Substitutions in a nanobody against the flagellar secretion chaperone FliS

The binder covers a helical surface of FliS where leucine and isoleucine side chains lie among polar and charged ones, many of them basic. The target comes from a candidate division Zixibacteria bacterium, and the binder is a nanobody (VHH). All structures here are computed, as are all effects on binding, and none has been tested by experiment.

Target sequence: MNNHLRTYQQMHISGLNQKELIVILYSGALRFIEEGRVLILKKDVPGTHEKLSKARNIFIHLLSTLDMETGGEFAIKLSSLYAYFIEKITMANATKNVEELDEIVPFIKDIKEAWEKIDINGEDIPDSKKMSRMEPVQVFSAEA

Starting binder: EVQLVESGGGLVQAGGSLRLSCVASGIISSDSILAWYRQPPGNERDWVATIEGNLAVYADSVKGRFTVSRDNAKNTLYLQMNSLEPEDTATYYCWDLGDDIWGQGTLVTVSS

Backbone model:
Amino acid sequence: MNNHLRTYQQMHISGLNQKELIVILYSGALRFIEEGRVLILKKDVPGTHEKLSKARNIFIHLLSTLDMETGGEFAIKLSSLYAYFIEKITMANATKNVEELDEIVPFIKDIKEAWEKIDINGEDIPDSKKMSRMEPVQVFSAEA
Amino acid sequence: EVQLVESGGGLVQAGGSLRLSCVASGIISSDSILAWYRQPPGNERDWVATIEGNLAVYADSVKGRFTVSRDNAKNTLYLQMNSLEPEDTATYYCWDLGDDIWGQGTLVTVSS
Repeated sequence: MNNHLRTYQQMHISGLNQKELIVILYSGALRFIEEGRVLILKKDVPGTHEKLSKARNIFIHLLSTLDMETGGEFAIKLSSLYAYFIEKITMANATKNVEELDEIVPFIKDIKEAWEKIDINGEDIPDSKKMSRMEPVQVFSAEA
Repeated sequence: EVQLVESGGGLVQAGGSLRLSCVASGIISSDSILAWYRQPPGNERDWVATIEGNLAVYADSVKGRFTVSRDNAKNTLYLQMNSLEPEDTATYYCWDLGDDIWGQGTLVTVSS
């Protein structure tokens, strides 16, 4: 598992900052989702739309920047996960249902932690247990 | 609602410096994710740097030479470019990722 992330990163290197960029984007998405969640509970429809649209735009960007040609099976798995997140955020905004957001947050956090632990220079590799939880078997959105 | 306008581009000799500015018409908050991208002539748009709050990250090709910063009071994102090389020649765009809004770009030409 962790070898797939490291191989993907190395194959797509224009450098060390790709992982750091991804981590910033995941952190921003999680923050916008939590803000949107709070605004749903306050019944602030315009605020909910603003924050959830920002979160959705981050995953649209992440999806659009995947290198499917050289990323192989891992890029396919990530693309399915991003599409799933986009769908759930969209549904949460349309239905004002916080459960749609609560369903995806743990997966987003797990992927972020896996990215944080990648050592581009080969010194540290993310905990394989966390990568196993990101396997498609836990993400049925790739089939739905 | 938010518009981004880049400025500060121009012709500079290799080894020189330029400072790009990106002024936003709306409010840039501390939780905004702002970035610089560049498009070399005839090529795709490449990531340069991203800033969120006080955390900045850079593409390897510019690390140590470029510095991104922001002034929230002026709603302005900056890119300080030092030790410029001919390979840095590109149109530079700023981007508000959360709102998915791009500027129009400013051309930087680095001559040898």

Numbering is sequential along each chain and follows no antibody scheme. In the starting model, binder I33, W47, T50, L55, V57 and L97 cover the target's L21, I24, L25 and I58. Binder D31, E52 and D99 pair with the target's K51, R31 and K54, respectively. Each variant is built on and compared with the baseline, the best design up to that point.

1. V to I at position 57 with Y to I at position 58, both in CDR2, is predicted to be a strongly affinity-reducing change. In the baseline, binder V57 rests against target E20, L21 and I24, and the backbone of binder Y58 hydrogen-bonds to target N17. The variant has no reliable modeled placement, so its contacts cannot be read. Either substitution, or both, could be responsible, and neither is kept.

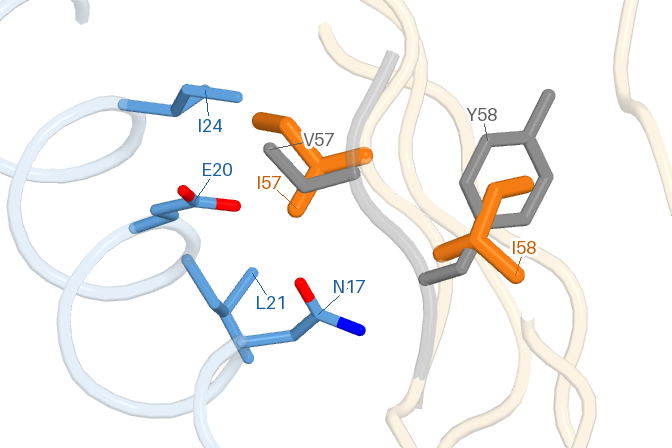
Isoleucines at binder positions 57 and 58, laid onto the earlier pose near target N17, E20, L21 and I24, with old side chains gray, new ones orange and target residues blue. Throughout, dashed lines are the polar contacts of just the one model drawn; the text counts only contacts that most of the models share.

2. With Y to D at position 58, the binder is expected to bind about as tightly. The backbone hydrogen bond to target N17 disappears, and the aspartate finds no consistent partner. This suggests that neither that bond nor the aromatic ring contributes much in this design. The baseline keeps its tyrosine.

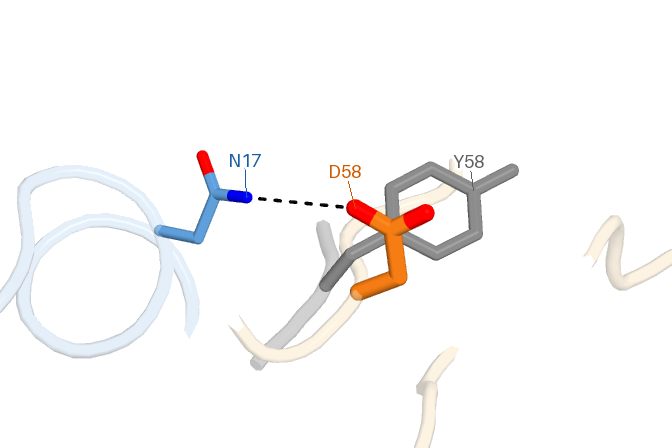
Y to D at binder position 58, with target N17.

3. If G to R at position 98 is applied, predicted binding goes down sharply. This CDR3 glycine hydrogen-bonds through its backbone to target N57, while the arginine variant cannot be placed with confidence. A long cationic side chain may crowd this close approach or be repelled by target K54, and the loop may also need the backbone freedom of glycine. G98 stays.

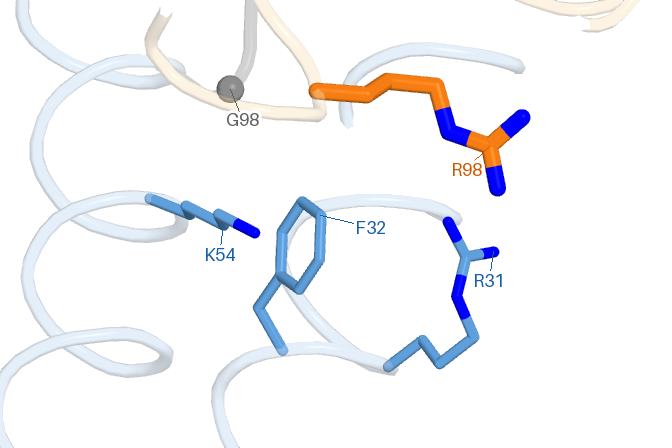
G to R at binder position 98, with target R31, F32 and K54.

4. S to E at position 32, in CDR1, is modeled as an affinity-enhancing change. The serine makes no lasting contact, whereas the glutamate lies against target K54 and forms a salt bridge with it. Next door, binder D31 trades its salt bridge with target K51 for one with target R31. The likely source of the gain is that an idle position now carries an acid long enough to reach the basic patch. This variant becomes the baseline.

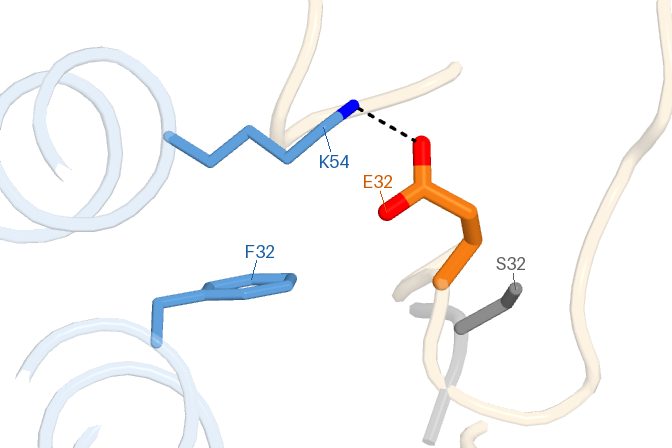
S to E at binder position 32, with target F32 and K54.

5. With V to A at position 57, the binder is expected to bind far less tightly. In the current baseline the valine touches target I24. The alanine touches target E20 instead, and the binder settles into a different position. Removing two methyl groups probably takes away a hydrophobic support that helps seat CDR2. The valine is retained.

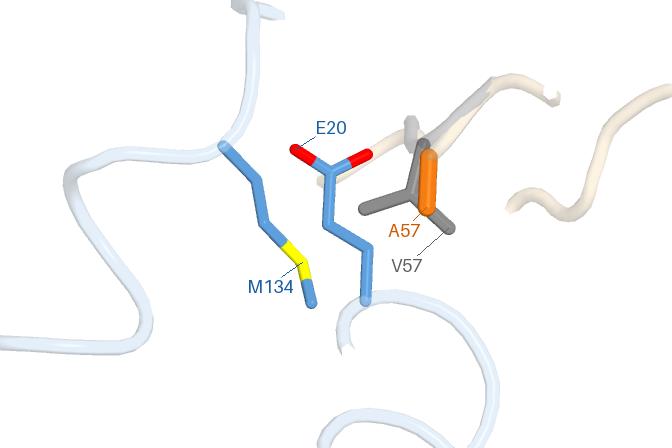
V to A at binder position 57, with the old binder laid onto the new pose and target E20 and M134 drawn.

6. If V to M at position 57 and D to V at position 100 are applied together, predicted binding falls steeply. Beforehand, binder V57 meets target I24, and binder D100 in CDR3 only grazes target N57. Afterward, the modeled complex is too uncertain to interpret. Methionine may fit poorly where a compact, branched residue sat, but the change in CDR3 could also be at fault. Both are dropped.

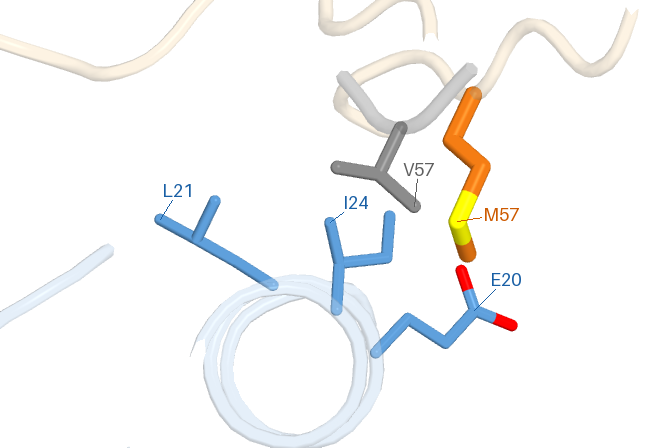
V to M at binder position 57, with target E20, L21 and I24.

7. D to E at position 31, in CDR1, is an affinity-neutral change in the prediction. Both acids make a backbone hydrogen bond and a salt bridge to target R31, and both sit near the like charge of target E35. The longer glutamate also reaches target K51 and touches target F32, but lies less closely against R31. These differences may offset one another, and the baseline is unchanged.

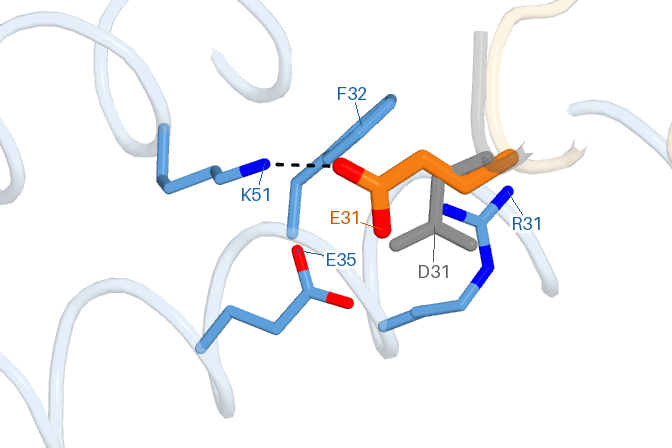
D to E at binder position 31, with target R31, F32, E35 and K51.

8. With D to E at position 31 and D to N at position 99, the binder is expected to bind more tightly. Binder E31 again bridges target R31 and K51, with target E35 nearby. In CDR3, binder D99 had a salt bridge to target K54, while the asparagine only brushes target K54 and N57. Since the glutamate alone was neutral, the gain appears to need the asparagine, either by itself or in combination. One possibility is that binder E32 already satisfies K54, so a second acid there adds mostly repulsion and the cost of shedding water. Both substitutions enter the baseline.

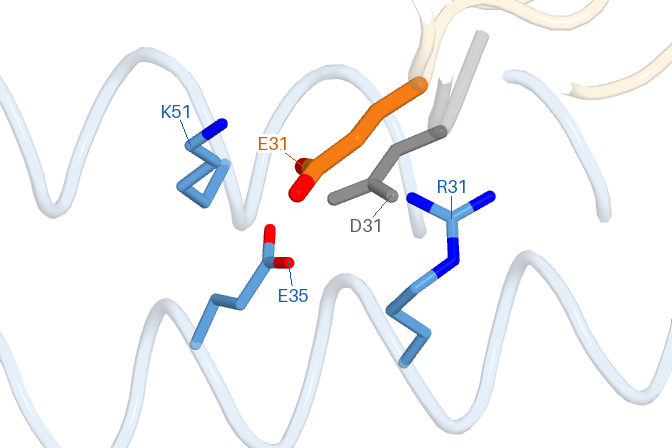
D to E at binder position 31, with target R31, E35 and K51.

9. If V to A at position 57 is applied to this newer baseline, predicted binding again drops sharply. The valine here spans target E20, L21 and I24, and the alanine keeps E20 and L21 but falls short of I24. Both alanine variants lose I24 and both fare badly, which points to that hydrophobic contact as an important one. The substitution is not kept.

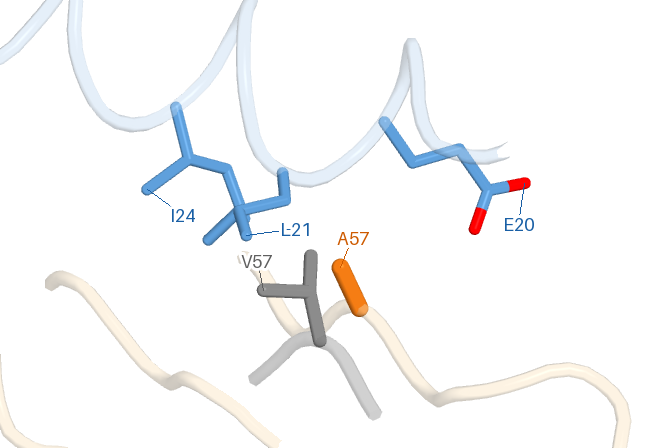
V to A at binder position 57, with target E20, L21 and I24.

10. V to I at position 57, this time alone, is predicted to be an affinity-reducing change. Isoleucine touches target E20, L21 and I24 just as valine does, so the contacts do not explain the loss. Taken with the alanine results, it suggests a closely sized site with little room for an extra carbon. V57 remains.

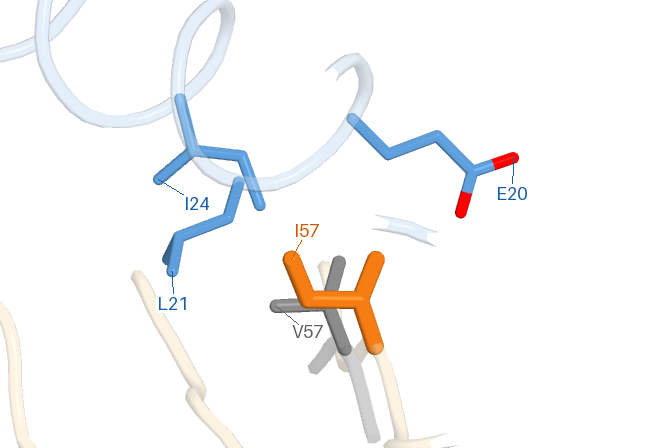
V to I at binder position 57, with target E20, L21 and I24.

11. With V to I at position 57 and Y to H at position 58, the binder is expected to bind less tightly. The isoleucine again meets target E20, L21 and I24. The histidine gives up the tyrosine's faint contact with target Q18, and framework W47 of the binder gains one with target N17. The loss resembles that from isoleucine alone, so the histidine offers no evident rescue. Neither is carried forward.

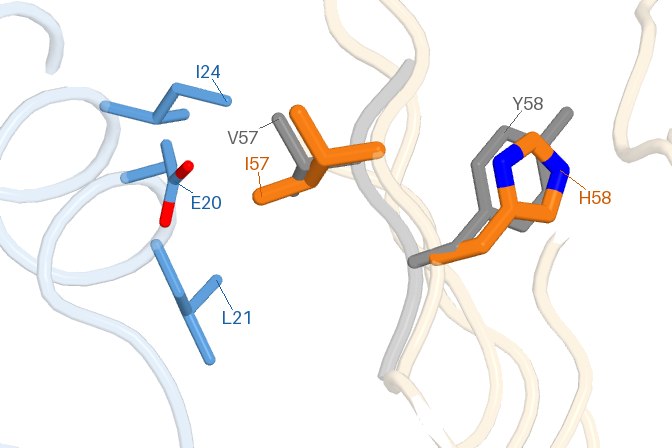
V to I at position 57 and Y to H at position 58 of the binder, with target E20, L21 and I24.

12. If L to T at position 97 is applied, predicted binding stays about flat. This CDR3 leucine lies against target I58 and H61, while the smaller, more polar threonine only skims target L25, N57 and I58. Binder I33 also loses target L25, and binder V57 loses target L21. The contacts do not show why this costs so little, but a large hydrophobic residue seems optional at position 97. The baseline keeps leucine.

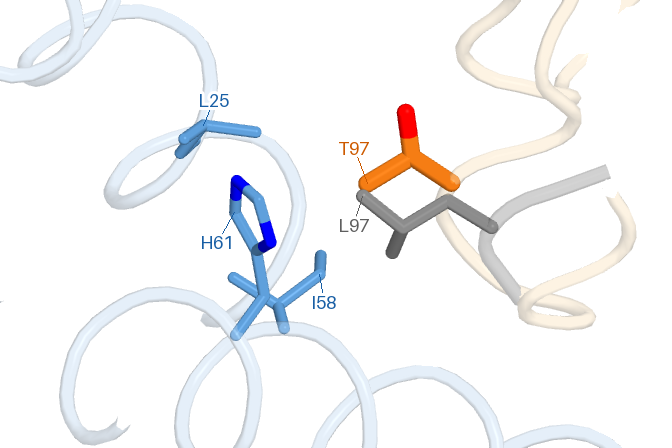
L to T at binder position 97, with target L25, I58 and H61.

13. I to F at position 33, in CDR1, is modeled as a strongly affinity-reducing change. The isoleucine sits against target L25 and I58. The phenylalanine keeps these and adds target I24, G28 and F32, but the binder moves on the target. The rigid ring probably wedges the surfaces out of their better alignment, so wider contact at one position does not mean a better overall fit. I33 stays.

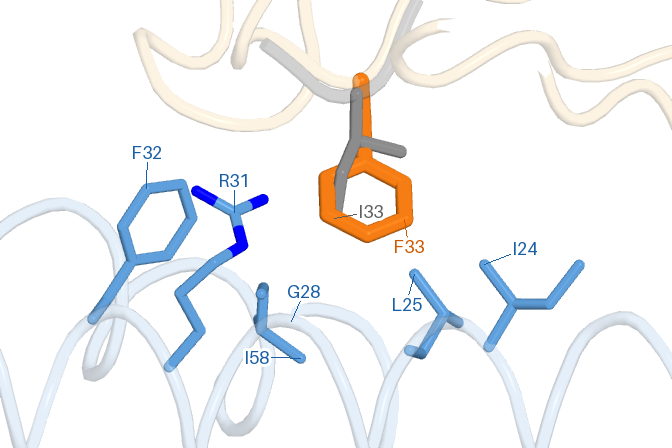
I to F at binder position 33, with target I24, L25, G28, R31, F32 and I58.

14. With E to W at position 52, the binder is expected to bind much less tightly. This CDR2 glutamate forms a salt bridge with target R31, and the tryptophan variant yields no trustworthy arrangement of the complex. The substitution removes the arginine's charge partner and puts a bulky ring close to the helix, and either could account for the loss. The glutamate is retained.

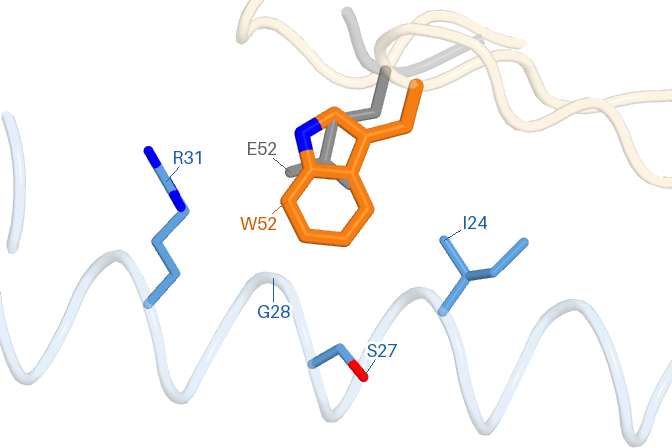
E to W at binder position 52, with target I24, S27, G28 and R31.

15. If S to I at position 29 is applied, predicted binding goes up. Neither residue at this CDR1 position holds a contact with the target, but the binder reseats. Binder I33 gains target G28 and F32, and binder W47 gains target N17. Binder E31 loses its salt bridges to target R31 and K51, and also moves away from the like charge of target E35. The effect appears to be indirect, perhaps through the shape of CDR1, and the contacts leave its cause open. This variant becomes the baseline.

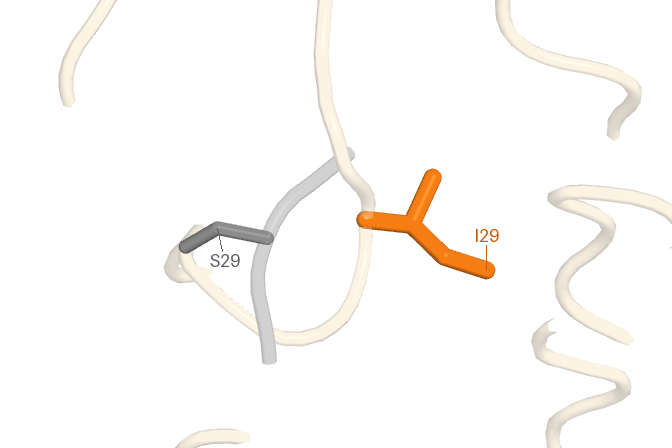
S to I at binder position 29, with the old binder laid onto the new pose and no target residue near enough to draw.

16. N to G at position 54, in CDR2, is predicted to be an affinity-neutral change. Both residues form a hydrogen bond with target V137, in the C-terminal tail, using main-chain atoms on each side. That is probably why the side chain is dispensable. Binder E31 regains its salt bridge to target K51 and binder T50 reaches target I24, with no net benefit. The baseline is unchanged.

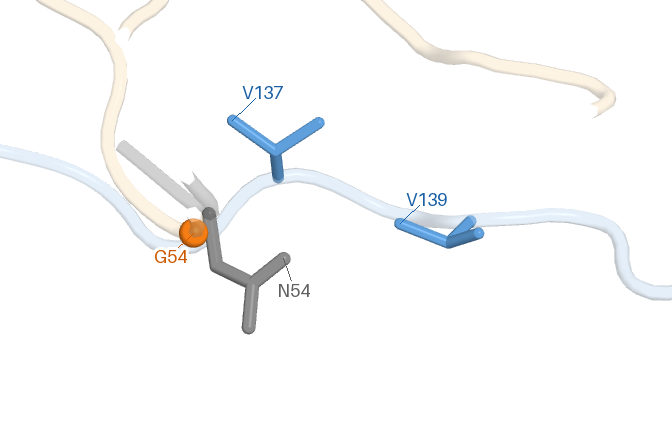
N to G at binder position 54, with target V137 and V139.

The best design overall is variant 15, which carries S to I at position 29, D to E at position 31, S to E at position 32 and D to N at position 99. Its modeled interface is confident, and it is predicted to bind far better than the starting binder.

Final binder: EVQLVESGGGLVQAGGSLRLSCVASGIIISEEILAWYRQPPGNERDWVATIEGNLAVYADSVKGRFTVSRDNAKNTLYLQMNSLEPEDTATYYCWDLGNDIWGQGTLVTVSS

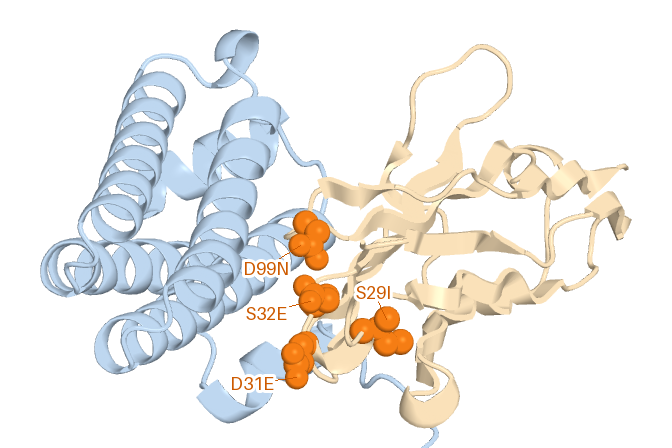
The whole final complex, with the target pale blue, the binder pale orange and the side chains that differ from the start as orange spheres.

On the hydrophobic part of this target, the predictions favor closely fitted aliphatic side chains. Binder position 57 does best as valine against target E20, L21 and I24, with both alanine and isoleucine worse. Position 33 prefers isoleucine to phenylalanine against target G28, F32 and I58. Binder W47 and T50 on target L21, and W95 on target H61, complete this surface but were not varied.

On the basic patch, the predictions favor glutamate at binder position 32 for target K54 and at position 52 for target R31. More salt bridges are not always better, since the favored design has neutral asparagine at position 99 and only a backbone bond from position 31. Glycine at position 98, bonded to target N57, is worth keeping, as is isoleucine at position 29 for its apparently indirect benefit.

The final model also holds the target's tail through backbone hydrogen bonds, from binder N54, A56, R70 and N72 to target E135, V137, Q138 and F140, though their contribution was not isolated. Binder positions 54, 58 and 97 each tolerate a smaller residue and look like the places with most freedom. The predictions argue against resizing position 57, adding aromatic bulk at position 33 or 52, and placing arginine at position 98.